Nanobody variants against the PH domain of A-kinase anchor protein 13

Our target is the PH domain of human A-kinase anchor protein 13: KLVRDGSVFLKNAAGRLKEVQAVLLTDILVFLQEKDQKYIFASLDQKSTVISLKKLIVREVAHEEKGLFLISMGMTDPEMVEVHASSKEERNSWIQIIQDTIN

We start from this nanobody, with both chains numbered sequentially: QVQLVESGGGMVQPGGSLRLSCAASGFNFGEALMSWVRRAPGKGPEWVSTILVIEGITSYADSVKGRFTISRDNAKNTLYLQMNSLKPEDTALYYCTAYAYPRTPYYSGVRRYWGQGTQVTVSS

Backbone model:
Amino acid sequence: KLVRDGSVFLKNAAGRLKEVQAVLLTDILVFLQEKDQKYIFASLDQKSTVISLKKLIVREVAHEEKGLFLISMGMTDPEMVEVHASSKEERNSWIQIIQDTIN
Amino acid sequence: QVQLVESGGGMVQPGGSLRLSCAASGFNFGEALMSWVRRAPGKGPEWVSTILVIEGITSYADSVKGRFTISRDNAKNTLYLQMNSLKPEDTALYYCTAYAYPRTPYYSGVRRYWGQGTQVTVSS
Repeated sequence: KLVRDGSVFLKNAAGRLKEVQAVLLTDILVFLQEKDQKYIFASLDQKSTVISLKKLIVREVAHEEKGLFLISMGMTDPEMVEVHASSKEERNSWIQIIQDTIN
Repeated sequence: QVQLVESGGGMVQPGGSLRLSCAASGFNFGEALMSWVRRAPGKGPEWVSTILVIEGITSYADSVKGRFTISRDNAKNTLYLQMNSLKPEDTALYYCTAYAYPRTPYYSGVRRYWGQGTQVTVSS
């Protein structure tokens, strides 16, 4: 069930930002990119861009006010993904709704 | 530059204990997501345990729950794995790994870094 969608940026290991569509559902968070007028799963450093909300931790990026970390602490090898919003306020809004959806 | 240096491996009989250490440098230890991953002979990597360093939040693979404890010393930038009640199937090369920002260059993104590993052999 859809909770929220919107444009955000994924930061790769080289420090490059890619604009993607974030789609928050009741149980997963998915990042999509547009290709040939279709949405496909976004590519990011061989990391999954389909993220379970189960045991997900959301943290502010200390040195970047537009940034947040998504930290997967599940039963599989954990991953850490950096997401940037368009503003500090939008970053805070995303943190809030992701946290509310986890609870 | 980022370095992860494991130590503390060795040979031990079944039922014994070992404590692994991983000395870390070149990144902000508190921001890191750190893990132990092991590789048994002829097998692919198997995740063992993870700690979110500053928060102290931990997670364990089912195969090690109750026997292994992940911890860290923030003052020494060191990650630990206490391994009790060791079994022959715990025999593996144990790697320390971190998701972290490198101290330089400042504007790069989060990367996953790996140590060289320390060997643990559990046999009679």

Every structure and effect we discuss comes from a computed prediction, and none has been confirmed by experiment.

The first trial puts lysine in place of Gly109, in the binder's CDR3 loop. Think of this swap as a large downgrade to predicted binding. Glycine makes a backbone-to-backbone hydrogen bond with target Ala13. Lysine still bonds to that backbone and lies against target Ala13, Ala14 and Gly15, but binder Arg111 loses its hold on Ala13, suggesting that the added side chain disturbs the loop's fit. The starting design remains the parent, the best so far and the one we build on.

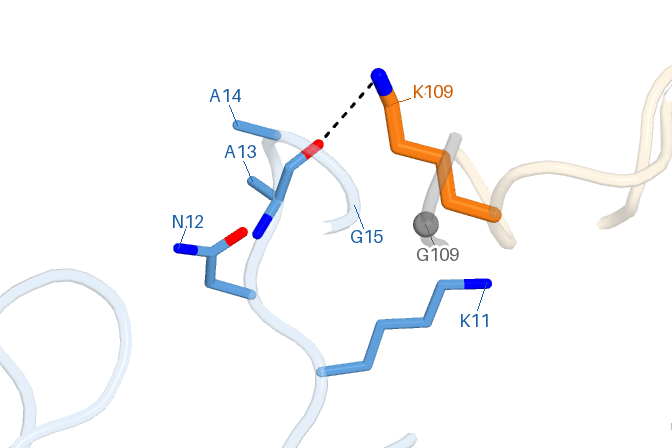
Lysine (orange) in place of binder Gly109 (gray), with target residues Lys11 through Gly15 (blue). Only one of the repeated predictions is pictured each time, with dashes for its possible hydrogen bonds; the text counts only contacts that most of the models share.

Next door, we try arginine in place of binder Ser108. Relative to the parent, the modelled interaction is neither stronger nor weaker. Serine only grazes the target around Ala13. Arginine bonds through its backbone to target Lys11, while binder Arg111 loses its hydrogen bond to target Ala13, so gain and loss may cancel.

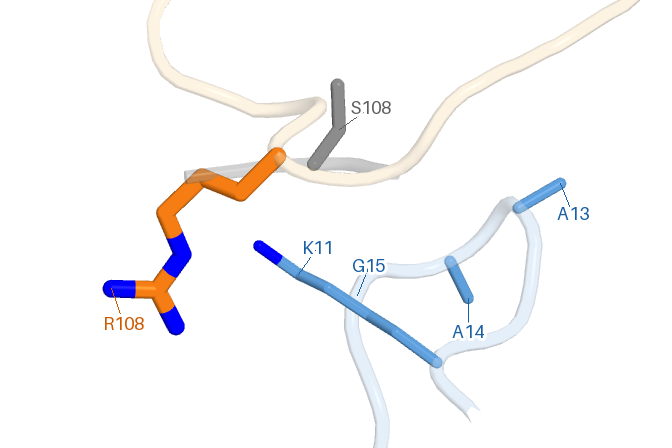
Arginine in place of binder Ser108, with target Lys11, Ala13, Ala14 and Gly15.

Now take tryptophan in place of binder Val110. Note that this swap is expected to weaken the complex. Both side chains rest on target Phe69 and Met80, but with tryptophan, binder Gly109 and Arg111 lose contacts with target Ala13, and binder Tyr99 leaves target Glu79. The bulky ring probably displaces its neighbours.

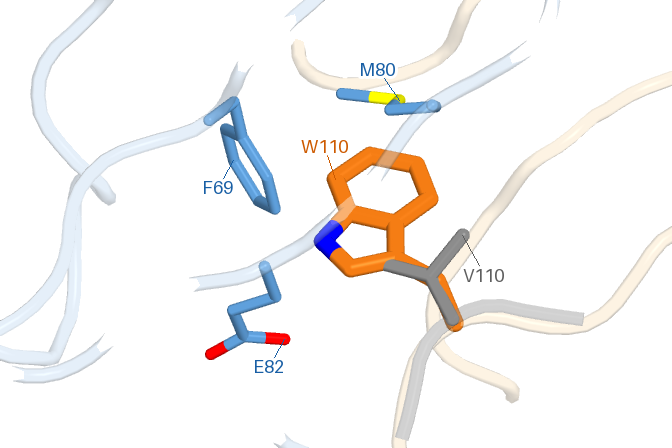
Tryptophan in place of binder Val110, with target Phe69, Met80 and Glu82.

In CDR2, we put leucine in place of binder Ile57. Think of it as neutral for predicted binding. Isoleucine touches the target's own Ile57 and its Met73, whereas leucine keeps only the former. That particular contact with Met73 seems dispensable.

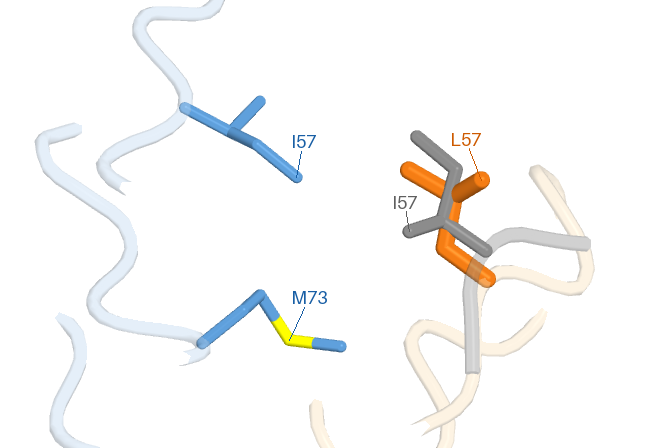
Leucine in place of binder Ile57, with target Ile57 and Met73.

In CDR1, we try tyrosine in place of binder Leu33. Compared with the parent, the predicted interaction is weaker. Leucine nestles against target Ile71, Pro78, Glu79 and Met80. Tyrosine keeps these, reaches target Met73 and hydrogen-bonds to the backbone of target Ser72. The contacts don't explain the decline, and they remind us that touching more need not mean fitting better.

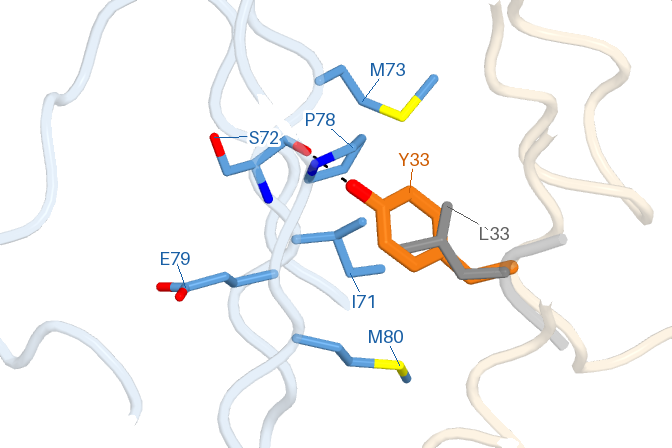
Tyrosine in place of binder Leu33, with target Ile71 through Met73 and Pro78 through Met80.

Back in CDR3 comes threonine in place of binder Tyr106. We expect this to leave the strength of the complex unchanged. Neither residue stays in contact with the target, so removing the ring presumably costs the interface little.

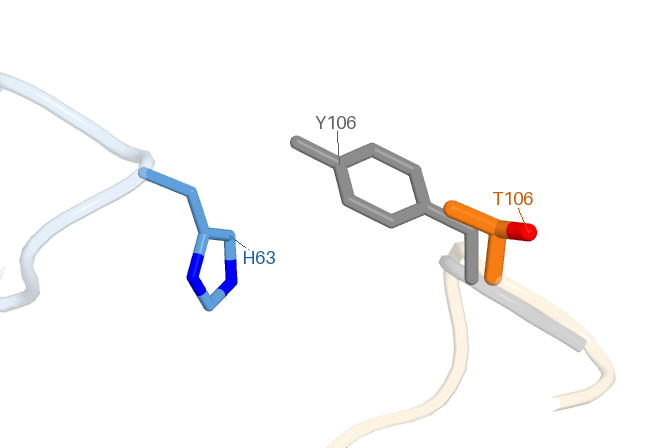
Threonine in place of binder Tyr106, with target His63.

Consider tryptophan in place of Ser59, in the binder's CDR2. You can regard this as neutral for computed binding. Serine hydrogen-bonds to the backbone of target Met73 and Gly74, whereas tryptophan leans on target Ile57 and Met73. Binder Leu52 and Arg111 also lose some contact. The new hydrophobic packing may roughly repay what is lost.

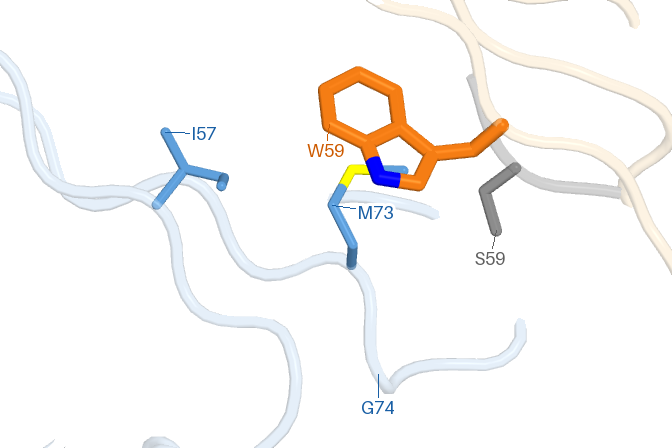
Tryptophan in place of binder Ser59, with target Ile57, Met73 and Gly74.

Our next trial has aspartate in place of Glu31, in the binder's CDR1. Against the parent, the predicted interaction is about as strong. Both residues bond to target Arg59 through their own backbone, which a shorter side chain leaves available.

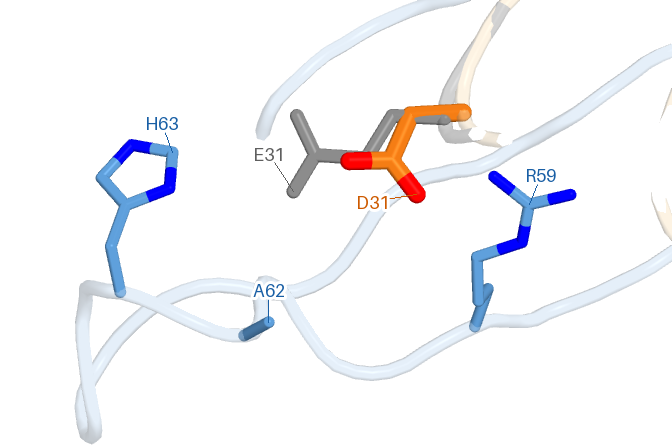
Aspartate in place of binder Glu31, with target Arg59, Ala62 and His63.

What about histidine in place of binder Glu31? Note that the complex is expected to hold about as well. The backbone bond to target Arg59 survives, although binder Val110 slips off target Phe69. Apparently position 31 doesn't need its negative charge.

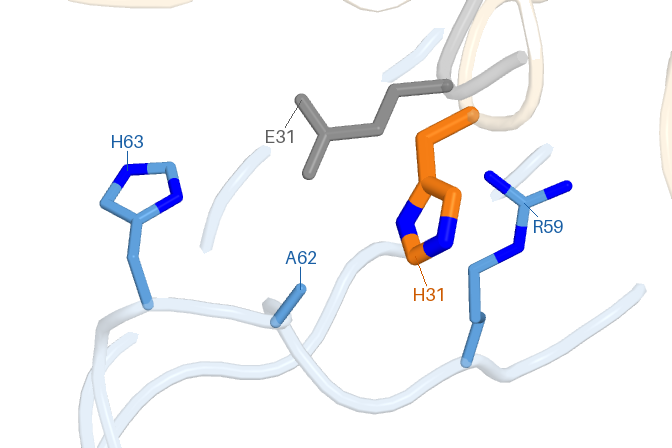
Histidine in place of binder Glu31, with target Arg59, Ala62 and His63.

We return to CDR3 for leucine in place of binder Tyr107. Think of this as a neutral swap in the prediction. Tyrosine just brushes target Gly15, and leucine brushes target Ala14 and Gly15, so there seems to be little packing at stake.

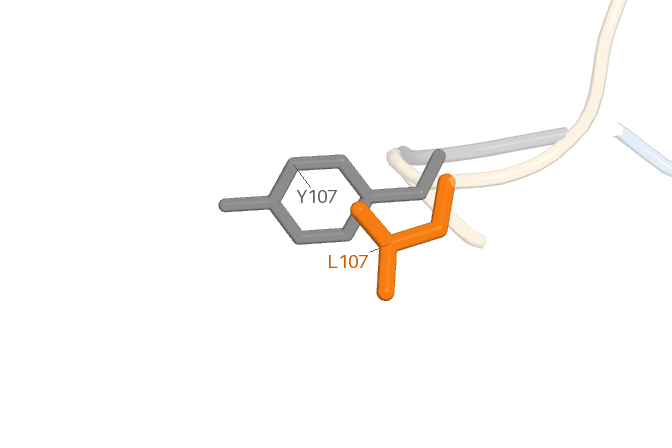
Leucine in place of binder Tyr107, with no target residue near enough to draw.

Now we put tyrosine in place of Thr50, in the binder's CDR2. Relative to the parent, this weakens the modelled interaction. Threonine sits against target Met73 and Pro78. Tyrosine does too, and adds hydrogen bonds to the backbone of target Met73 and Gly74. A rigid ring may be awkward here, though the contacts themselves show no penalty.

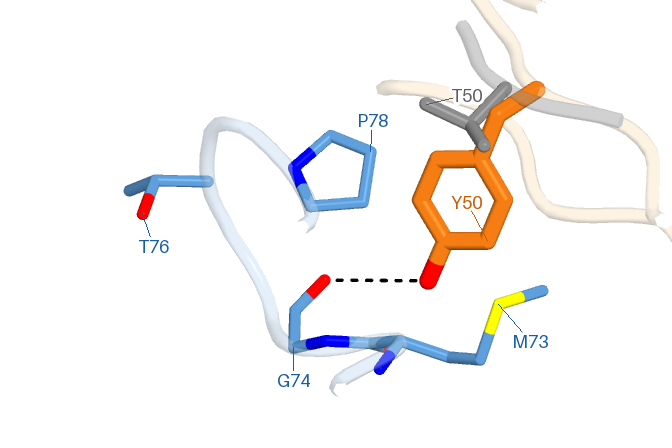
Tyrosine in place of binder Thr50, with target Met73, Gly74, Thr76 and Pro78.

Then we try methionine in place of binder Thr50. The complex is expected to be about as stable as the parent's. Methionine keeps the packing against target Met73 and Pro78, while binder Leu33 gains contact with the former and binder Tyr99 with the latter. Perhaps a flexible chain adapts where a ring cannot, but the extra contacts bring no clear benefit.

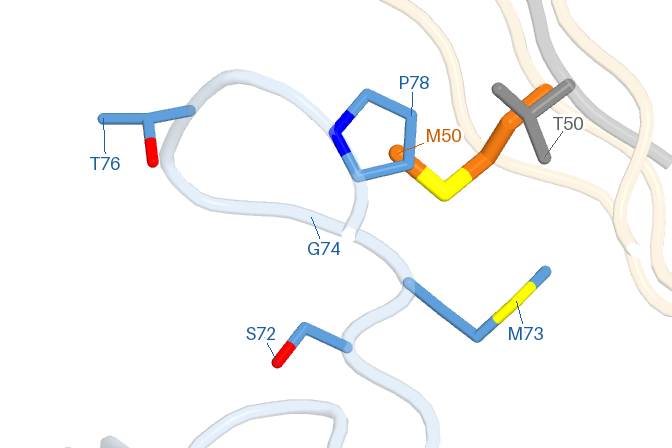
Methionine in place of binder Thr50, with target Ser72, Met73, Gly74, Thr76 and Pro78.

Next is phenylalanine in place of binder Tyr107. Count this as neutral for predicted binding. A glancing contact with target Gly15 becomes a glancing contact with target Ala14 and Gly15, suggesting that tyrosine's hydroxyl contributes little.

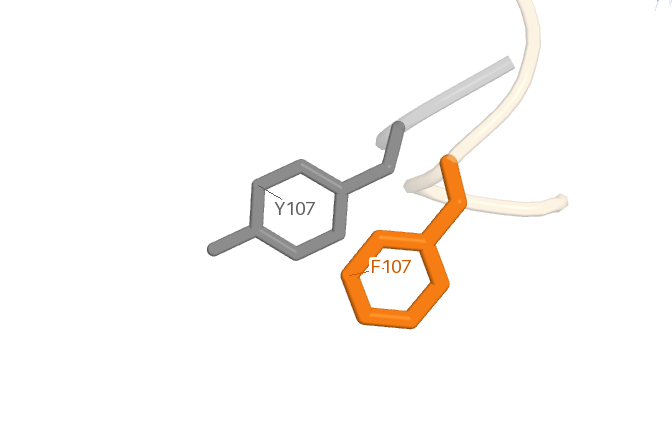
Phenylalanine in place of binder Tyr107, with no target residue close enough to show.

Beside it, we put histidine in place of binder Tyr106. Compared with the parent, the computed interaction is neither tighter nor looser. Like tyrosine, histidine finds no lasting partner on the target, which probably explains the indifference.

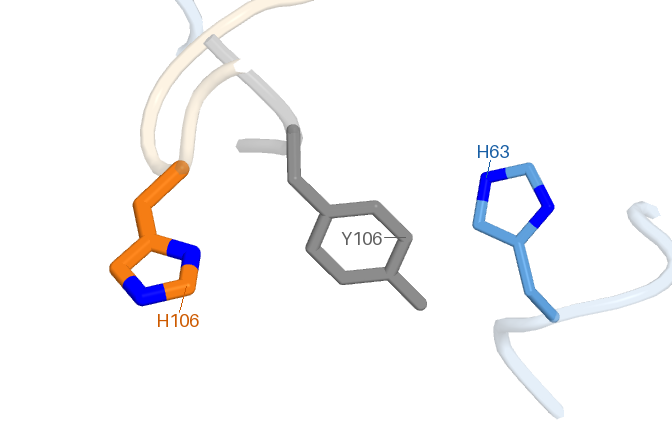
Histidine in place of binder Tyr106, with target His63.

Now take aspartate in place of binder Gly109. Note that this is expected to weaken the complex greatly. Aspartate forms a salt bridge with target Lys11, but the backbone bond to target Ala13 goes, and binder Tyr101 loses target His63, Phe69 and Glu82. Since side chains of either charge do so poorly, the likely requirement is glycine's small size or backbone freedom.

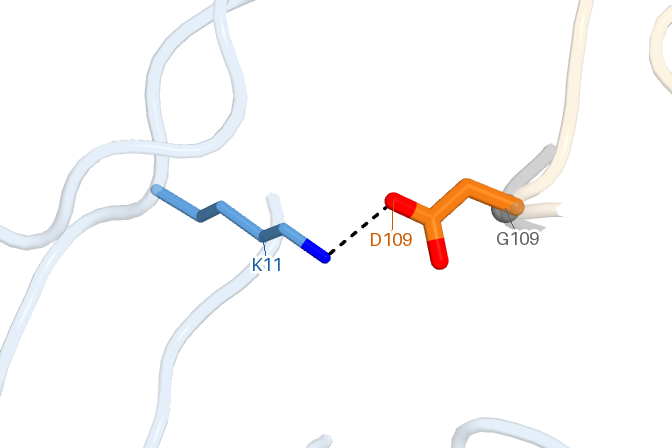
Aspartate in place of binder Gly109, with target Lys11 and the old binder overlaid on the new pose.

We move to phenylalanine in place of binder Tyr106. Think of it as making no real difference to predicted binding. Neither ring engages the target steadily, in keeping with the tolerance we saw for threonine and histidine. Our parent is still the starting design.

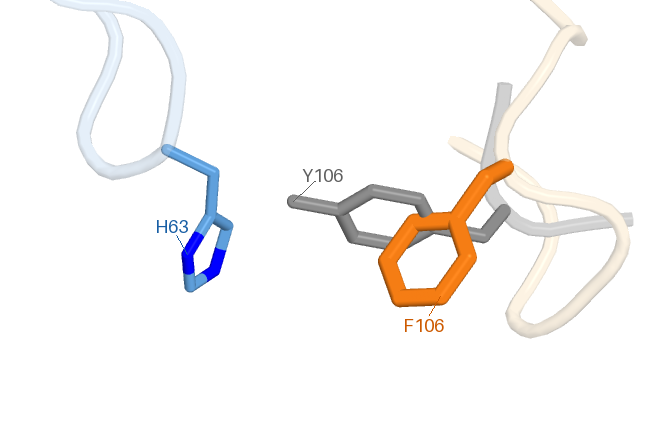
Phenylalanine in place of binder Tyr106, with target His63.

In CDR2, we try aspartate in place of binder Glu55. Relative to the parent, the predicted interaction is stronger. Both acids form a salt bridge with target Arg59, so the contacts alone don't explain the gain. Aspartate is a carbon shorter and may give up less freedom in holding the bridge. We carry Asp55 forward in the new parent.

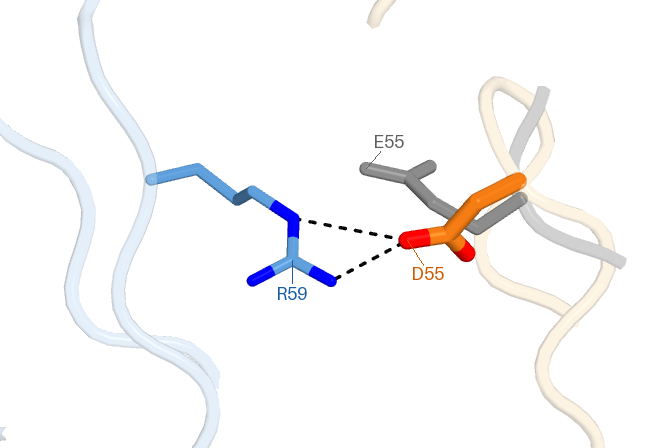
Aspartate in place of binder Glu55, with target Arg59.

On that parent, we put arginine in place of Tyr101, in the binder's CDR3. This swap is expected to strengthen the complex. Tyrosine lies against target His63, Phe69 and Glu82 and hydrogen-bonds to that glutamate. Arginine keeps the Phe69 contact, bonds to the backbone of target Ala62 and forms a salt bridge with target Glu64.

Elsewhere, binder Glu31 meets target Phe69, the backbone of binder Tyr107 bonds to target Lys11, and binder Arg111 loses its bond to target Ala13. The gains apparently outweigh both the losses and having the new positive charge near target Lys11. Arg101 joins Asp55 in the parent.

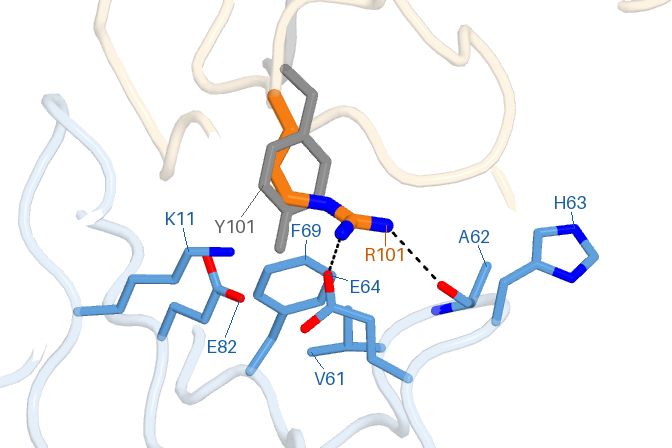
Arginine in place of binder Tyr101, with target residues including Lys11, Ala62, Glu64, Phe69 and Glu82.

Nearby, we try glutamine in place of binder Tyr99. Think of this as an upgrade to predicted binding. Tyrosine rests on target Glu79 and Met80, whereas glutamine hydrogen-bonds to the backbone of target Pro78 and Met80. An amide can both donate and accept hydrogen bonds, which plausibly suits this stretch of backbone better than a ring does. Binder Arg101 loses its salt bridge to target Glu64, so that bridge seems inessential. We keep Gln99.

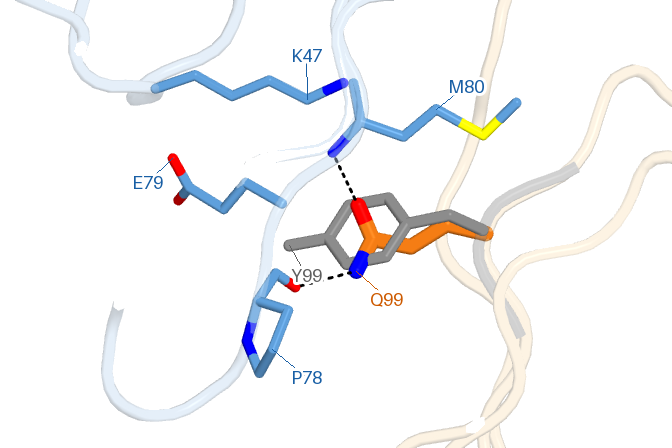
Glutamine in place of binder Tyr99, with target Lys47, Pro78, Glu79 and Met80.

The best design overall combines Asp55, Gln99 and Arg101. Its interface is modelled with confidence, and it is predicted to bind far better than the start. Here is its sequence: QVQLVESGGGMVQPGGSLRLSCAASGFNFGEALMSWVRRAPGKGPEWVSTILVIDGITSYADSVKGRFTISRDNAKNTLYLQMNSLKPEDTALYYCTAQARPRTPYYSGVRRYWGQGTQVTVSS

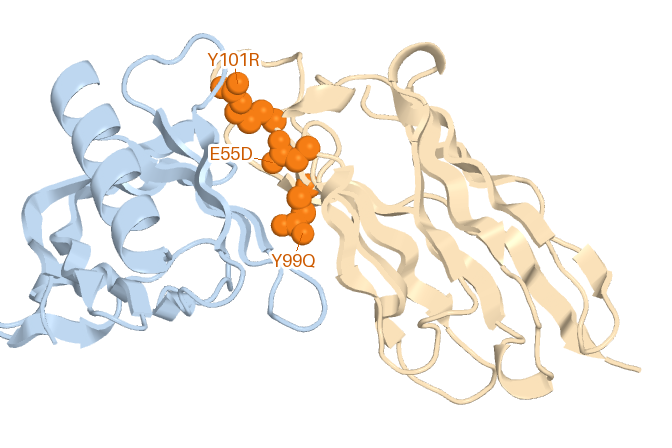
The whole final complex, with the target pale blue, the binder pale orange and the changed side chains as orange spheres.

So what does this target want? The predictions favor hydrophobic cover from side chains of moderate size, with binder Leu33 on target Ile71, Pro78 and Met80, binder Val110 on target Phe69 and Met80, and threonine or methionine at binder position 50 against target Met73 and Pro78. Binder Trp47, Leu52 and Ile57 extend that cover, while binder Arg111 holds target Ala13 and binder Arg112 pairs with target Asp77, though of these only Ile57 is varied here.

Around that surface, they favor well-placed polar groups on the binder: aspartate at 55 for target Arg59, glutamine at 99 for the backbone of target Pro78 and Met80, and arginine at 101 for target Phe69 and the backbone of target Ala62. Binder positions 31, 57, 59, 106, 107 and 108 tolerate the swaps we tried without benefiting from them. The predictions argue against large aromatic rings at binder positions 33, 50 and 110, even where these add contacts, and most strongly against a charged side chain at 109, where glycine lets the loop meet target Ala13 backbone to backbone.